# Nanobody design against an AP2 domain-containing protein from Oxalobacteraceae

Target sequence (possibly one domain of the full protein): MPIKYVGCYEIDYTAERLRGCGSWGAYVAIFTQSPNPMHRYNVTSKQRVRADQLFATEAEAQEQAADAAQSLVASRQRKYSTGA

Starting nanobody (VHH): DVQLVESGGGLVQPGGSLRLSCAASGRSVDDLIVGWFRQAPGKAREFVVAIMRGQALNDAVSLEGRFTISRDNAKNTVYLQINSLRPEDTAVYYCASIEYGRNIRFTNADSYDYWGQGTLVTVSS

Predicted starting complex, target first:
């Protein structure tokens, strides 16, 4: 499962074949990095992103998952900054 | 060329039910994404639900559980079952189709290549 780090977040992103064949969906799960490298906290359970879209290839769905995850993290960083 | 003909619209009372049909010709509905849109007077055309090979796509409008999409391959027809009808469901309902296998935003009417002429649903107050 591909992993991307954005700020203090660890992002697991993937493409999964949708039932019926021929198309792919984009999925993400988000965790916080903790001071203890052996531990991370789940922020968002695995969920479909860009759910109004169908992708022709695994690679394209995976790229869209990574892009959508970056937008979600940016939104959380704004909330975290204003709430701190 | 794909041709789509909607039917089943009419006047119903609030709380009633209707089943709309979208009869396709030229292509099998199994090879298409078939979507339902609606347009109320004075409003933009709005996505309702779509189906791909028996899987409903994007249930946002049906979050209340009132809209169900299905198909009958033997009749090459897609159905929209509408339950618990409300006055705000009054609209012209359109079916539309696209061939899948490319990147598609199926909630966007501009993605759809073929359109029916629409069927009017009126829910009396």
């Amino acid at each position: 499962m591909p992993i991307k780090y954005v700020g203090c977040y660890e992002i697991d992103y993937t493409a999964e074949r949708l039932r019926g064949c021929g198309s792919w969906g984009a999925y993400v799960a988000i965790f916080t990095q903790s001071p203890n490298p052996m531990h991370r906290y789940n922020v968002t359970s695995k969920q479909r992103v860009r759910a109004d879209q169908l992708f022709a290839t695994e690679a394209e769905a995976q790229e869209q998952a990574a892009d959508a995850a970056q937008s979600l993290v940016a939104s959380r960083q704004r909330k975290y900054s204003t709430g701190a | 060329d794909v041709q789509l003909v909607e039917s089943g619209g009419g006047l119903v009372q609030p709380g009633g039910s209707l089943r709309l049909s979208c009869a396709a010709s030229g292509r099998s509905v199994d090879d298409l994404i078939v979507g339902w849109f609606r347009q109320a007077p004075g409003k933009a055309r709005e996505f309702v639900v779509a189906i791909m090979r028996g899987q409903a796509l994007n249930d946002a409008v049906s979050l209340e559980g009132r809209f169900t999409i299905s198909r009958d391959n033997a009749k090459n027809t897609v159905y929209l079952q509408i339950n618990s009808l409300r006055p705000e469901d009054t609209a012209v309902y359109y079916c539309a189709s696209i061939e899948y296998g490319r990147n598609i935003r199926f909630t966007n009417a501009d993605s759809y290549d073929y359109w029916g002429q629409g069927t009017l649903v009126t829910v009396s107050s």

Residues are numbered sequentially along each chain, not by an antibody scheme. All structures and outcomes here are computational predictions, not laboratory measurements.

The site spans two target segments. One runs from L18 to S23, with the R19–G20–C21 loop between strand residues. The other is a loop carrying R48 and A51–A56, with E60 nearby in a helix.

At the start, binder CDR3 lies along the second segment, where I104 and F106 form backbone hydrogen bonds with target L54 and D52. In binder CDR2, M52 rests against target L54 and R53 against target G20. Each design is built on and compared with the baseline, the best sequence so far.

## 1. R53Y/N58D/N103K

R53Y/N58D/N103K is disfavored by the calculation. In the baseline, binder N103 lies against target F55 and hydrogen-bonds to E60 and the A56 backbone. Binder R53 meets target G20, and binder N58 has no consistent partner. The variant cannot be placed reliably on the target. Lysine could in principle pair with E60, but it may be too long for a spot that a short polar group fills. The other changes could also be responsible.

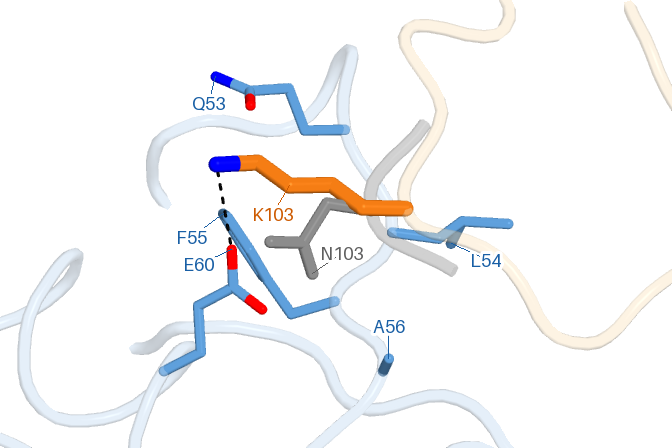
N103K near target Q53, L54, F55, A56 and E60, with the old side chain in gray, the new one in orange and target residues in blue. Only one of the repeated predictions is pictured each time, with dashes for its possible hydrogen bonds; the description keeps to bonds found in a majority of the models.

## 2. R105Y/F106L

With R105Y/F106L, predicted binding is reduced. Binder R105 forms a salt bridge with target D52 and leans on Q53, while binder F106 covers target A51 through L54. Tyrosine removes the charge and leucine removes the broad ring. No dependable binding mode remains, and either loss could account for that.

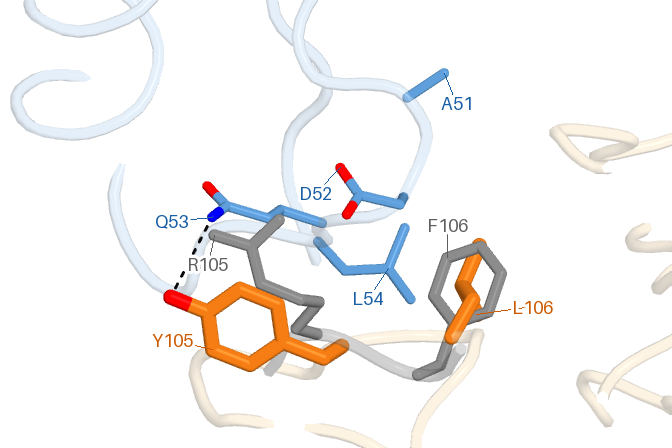
F106L and R105Y beside target A51, D52, Q53 and L54.

## 3. L57F/I104E

The calculation disfavors L57F/I104E. Binder L57 grazes target L54, and binder I104 pairs with the backbone of the same residue. The model finds no convincing complex for the variant. Glutamate can still make backbone hydrogen bonds, so the trouble may be its charge next to a leucine, or the extra bulk at binder position 57.

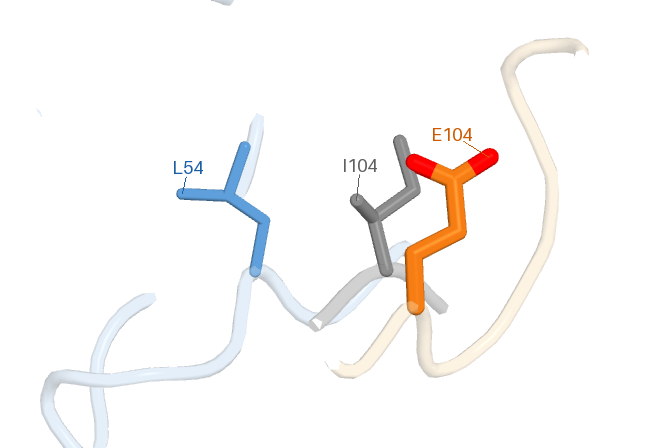
I104E next to target L54.

## 4. I33V/G101S

Predicted binding drops with I33V/G101S. Binder I33, in CDR1, only brushes target L54, and binder G101 is at the margin of target G22 and A56. Both changes are small, yet the variant's position on the target becomes uncertain. Such faint contacts do not explain the result.

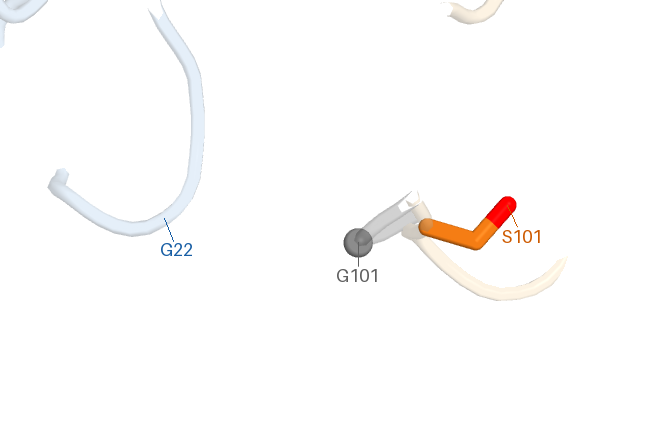
G101S near target G22, with the variant overlaid on the earlier design's pose.

## 5. G101A

G101A alone is disfavored. One added methyl group on the binder, near target G22 and A56, is enough to leave the model without a reliable complex. There may be no room for a side chain here, or CDR3 may need a backbone conformation that only glycine adopts easily.

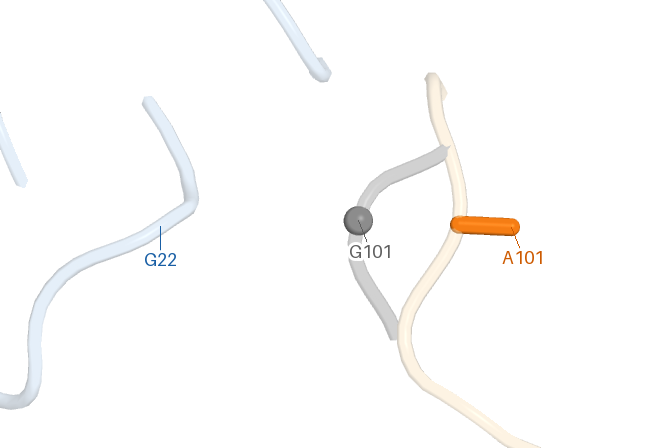
G101A near target G22, superimposed on the earlier design's pose.

## 6. G101P/F106H

G101P/F106H lowers predicted binding. Proline restricts the backbone where binder G101 was flexible. Histidine puts a smaller, more polar ring where binder F106 covered target A51–L54. No trustworthy pose emerges. Since even alanine is disfavored at position 101, this design says little about histidine itself.

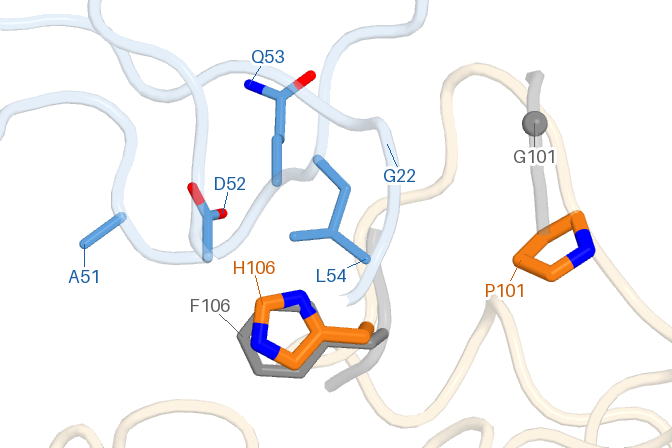
F106H and G101P with target G22, A51, D52, Q53 and L54.

## 7. M52Y

The single change M52Y is disfavored by the calculation. Binder M52 makes a nonpolar contact with target L54, and with tyrosine there the complex is no longer well defined. A flexible methionine can probably adapt to a space that a rigid ring cannot fit.

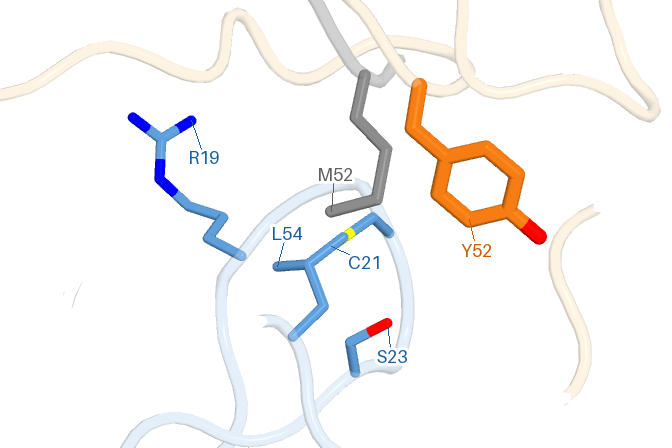
M52Y among target R19, C21, S23 and L54.

## 8. R53T/N103T

Predicted binding is improved by R53T/N103T, which becomes the baseline. Binder T103 keeps the hydrogen bonds to target E60 and the A56 backbone, and now sits closely against E60 as well as F55. Threonine offers a short polar group together with a methyl, which plausibly suits this partly polar, partly aromatic spot.

Binder T53 gives up the contact with target G20 and only skims R19. Elsewhere, binder I104 settles against target L54, while binder F106 and T107 lose close contact with target Q53 and D52, respectively. The contacts point toward T103 as the useful change, but it is not tested alone.

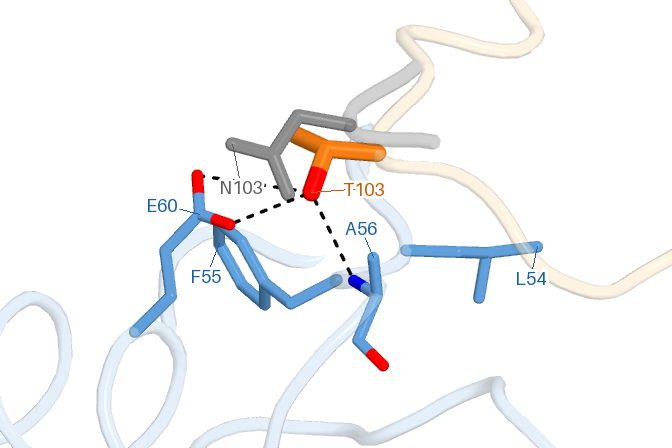
N103T beside target L54, F55, A56 and E60.

## 9. Q55R

Q55R leaves predicted binding essentially unchanged and is not kept. Binder Q55 has no lasting contact with the target. The arginine comes close to target R48, a potentially repulsive pairing, and gains no favorable partner. Binder F106 regains its contact with target Q53, with no clear net benefit.

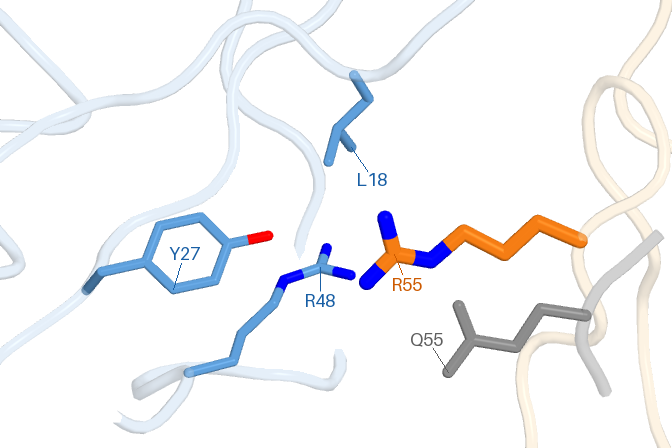
Q55R near target L18, Y27 and R48.

## 10. G54N/Q55R/Y100A

The calculation favors G54N/Q55R/Y100A, and all three changes enter the baseline. Binder N54 forms a backbone-to-backbone hydrogen bond with target G20, where the glycine had no steady contact. Binder R55 now lies against target L18 and C21 and hydrogen-bonds to the R19 backbone, though it is still near R48.

Binder Y100 had rested on target G20, and the alanine lets go of it. Binder M52 leaves target L54, and binder F106 recovers target Q53. Because Q55R alone is neutral, its new contacts appear to depend on one or both companions. Removing the tyrosine may clear the way for CDR2 to reach the target loop.

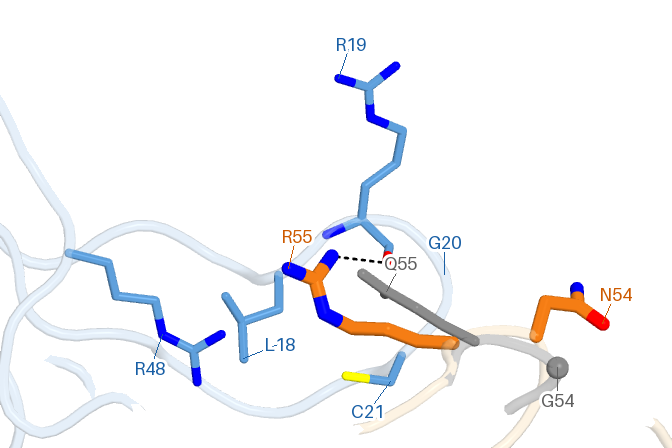
Q55R and G54N with target L18, R19, G20, C21 and R48, the old binder overlaid on the new pose.

## 11. I33A/L57T/R105L

I33A/L57T/R105L is strongly disfavored. Binder L57 now rests on target L54, with binder I33 at its edge, and both changes trim nonpolar surface there. Leucine also cannot reproduce the salt bridge from binder R105 to target D52. The variant has no credible pose, and the three effects cannot be separated.

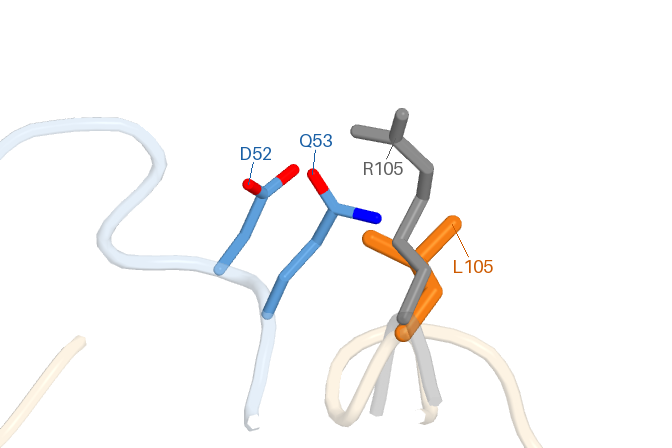
R105L next to target D52 and Q53.

## 12. T107L

Predicted binding is reduced with T107L. Binder position 107 touches target D52 in this baseline and still does as leucine. However, binder R105 loses its snug fit against D52. A larger nonpolar group is probably a poor neighbor for the carboxylate and may disturb the arginine.

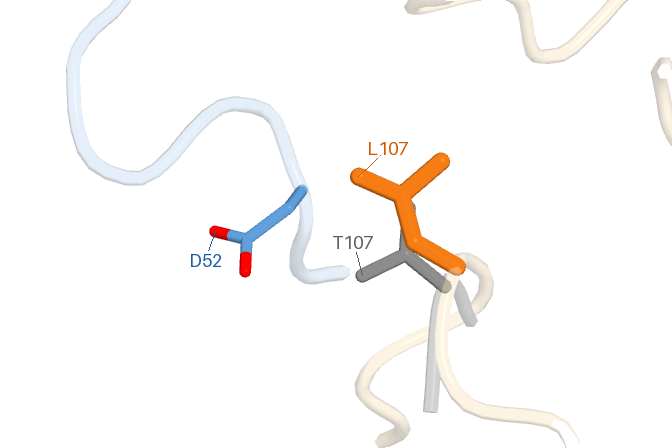
T107L beside target D52.

## 13. T53R/R55A/F106Y

T53R/R55A/F106Y makes no appreciable difference to predicted binding, so the baseline stays. Binder T53 only grazes target G20 and C21, whereas arginine lies against C21 and hydrogen-bonds to its backbone. Binder Y106 keeps the phenylalanine's contacts and adds a hydrogen bond to the target A51 backbone. Binder N54 and D59 also move against target G20 and D52, respectively.

Binder A55 still reaches target C21 and removes the like-charge pairing with R48, but it loses L18 and the hydrogen bond to R19. The gains and losses may cancel.

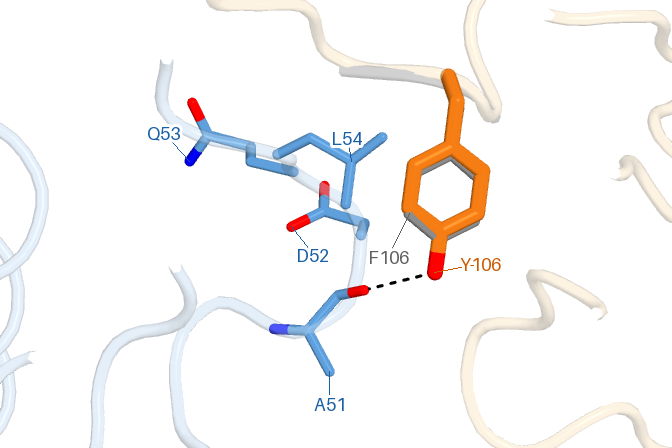
F106Y with target A51, D52, Q53 and L54.

## 14. I33N/L57I/R102S

Predicted binding falls sharply with I33N/L57I/R102S. Near target L54, binder I33 becomes polar and binder L57 becomes branched closer to its backbone. Binder R102, which lightly touches target L54 and A56, becomes much shorter. The model cannot settle on a complex. These mostly light contacts do not explain so large a loss, and the residues may also support the binder's own loops.

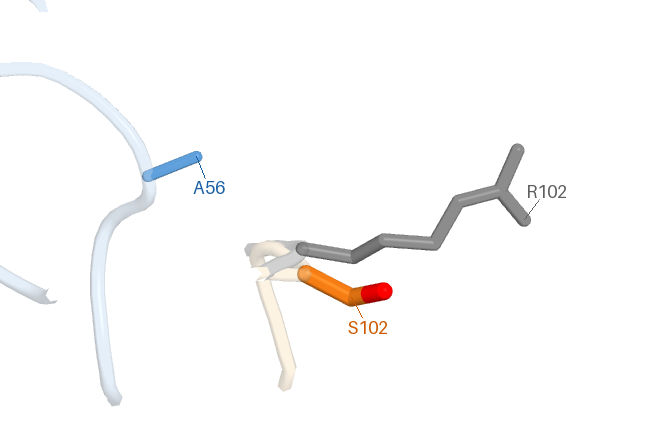
R102S near target A56.

## 15. G101N/R105E

The calculation strongly disfavors G101N/R105E, and again no reliable pose is found. Glutamate puts a negative charge where binder R105 paired with target D52, which should turn attraction into repulsion. Asparagine adds a side chain at binder G101, near target A56, where even a methyl was disfavored. Either could be sufficient.

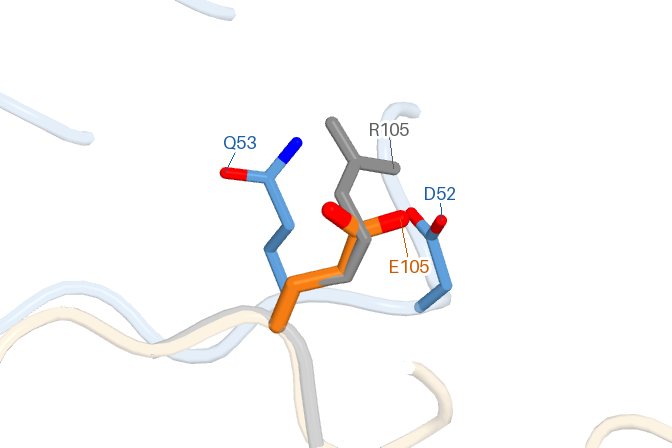
R105E beside target D52 and Q53.

## 16. I33F/I104L/T107H

I33F/I104L/T107H reduces predicted binding. Binder F33 makes fuller contact with target L54 than isoleucine did, binder L104 keeps its backbone bond and contact with L54, and binder H107 still meets target D52.

The pose shifts, however. Binder D30 gains a salt bridge with target R19, but binder R71 also approaches that positive charge. Binder R55 moves away from target R48, and binder R105 loses its close fit against target D52. That last loss also accompanies T107L, hinting that bulk at position 107 is unwelcome.

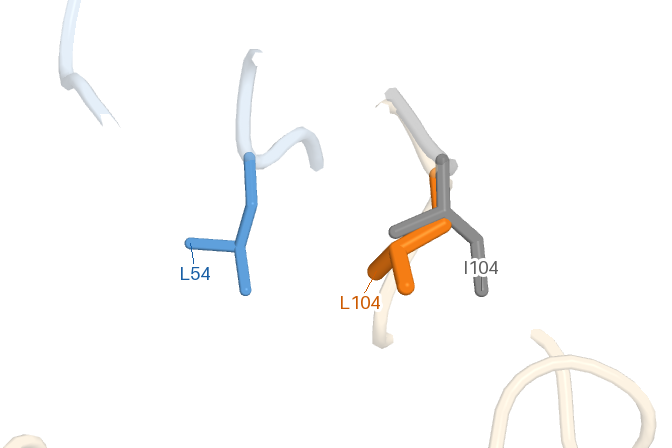
I104L next to target L54.

## 17. T53R

T53R is favored by the calculation and joins the baseline. In place of threonine's glancing contacts, binder R53 lies along target C21 and hydrogen-bonds to its backbone. Binder N54 also closes onto target G20. Arginine's length and hydrogen-bond donors seem well matched to this loop's backbone.

The same change brought no net gain in design 13, which suggests that R55A and F106Y together offset it there.

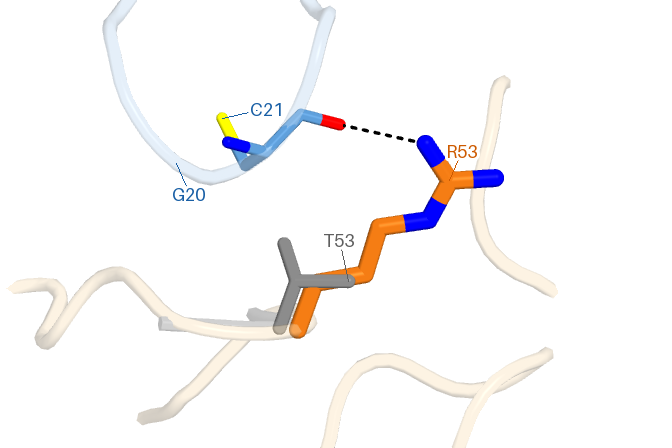
T53R with target G20 and C21.

## 18. R53D/L57N/R102K

With R53D/L57N/R102K, predicted binding is greatly reduced. Binder D53 loses the hold on target C21 and only skims L18 and R19. Binder N57 no longer contacts target L54, and binder K102 just brushes target S23 and L54–A56.

The pose moves. Binder I33 gains contact with target L54, but binder M52 leaves target C21, and binder N54 loses its backbone bond and contact with target G20. Much of the CDR2 interface is gone, plausibly because short polar groups can replace neither the arginine's reach nor the leucine's nonpolar surface.

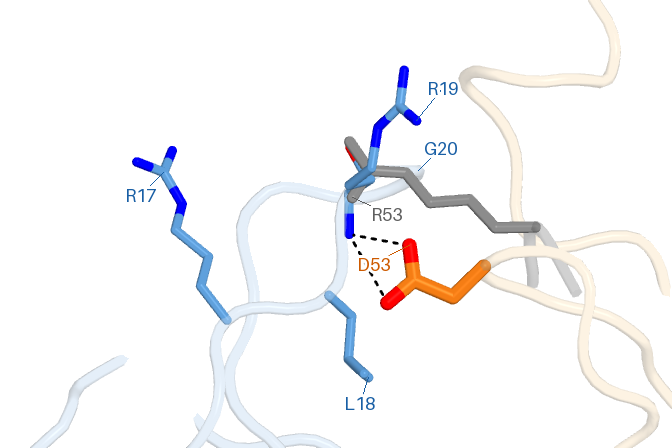
R53D near target R17, L18, R19 and G20, with the old binder overlaid on the new pose.

## Final design

The best sequence overall is design 17: DVQLVESGGGLVQPGGSLRLSCAASGRSVDDLIVGWFRQAPGKAREFVVAIMRNRALNDAVSLEGRFTISRDNAKNTVYLQINSLRPEDTAVYYCASIEAGRTIRFTNADSYDYWGQGTLVTVSS

It differs from the start by G54N/Q55R/Y100A/N103T, with position 53 back at its original arginine. Its predicted binding is far better than the starting nanobody's, and the modelled interface is of moderate confidence.

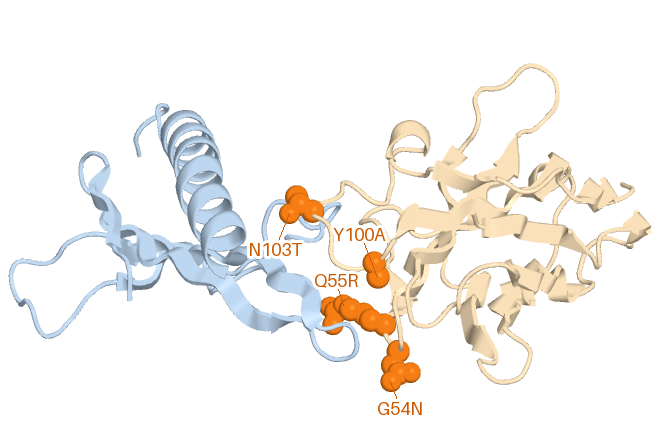
The final complex, with the target in pale blue, the binder in pale orange and side chains that differ from the start as orange spheres.

## What this target wants

The predictions favor a binder that holds both target segments, with hydrogen bonds to the backbone of each.

Along target A51–A56, binder I104 and F106 supply the backbone pairing. The calculation favors a short polar residue at binder 103, threonine in the best design, for target F55, A56 and E60. It also favors a positive charge at 105 for target D52 and a large aromatic ring at 106, where tyrosine preserves the contacts. Nonpolar residues at binder 57 and 104 suit the surroundings of target L54.

At target L18–C21, the predictions favor flexible M52 and the long side chains of R53 and R55 on the binder, with N54 pairing with the backbone of target G20. The gains at binder 54 and 55 arrive together with a small residue at 100, and they come despite the nearby charge of target R48.

The clearest changes to avoid, each disfavored alone, are G101A, M52Y and T107L, all of which add bulk. Every design that replaces binder I33, L57, R102, I104 or R105 is also disfavored, but always alongside other changes, so the predicted case for keeping each of them is less direct.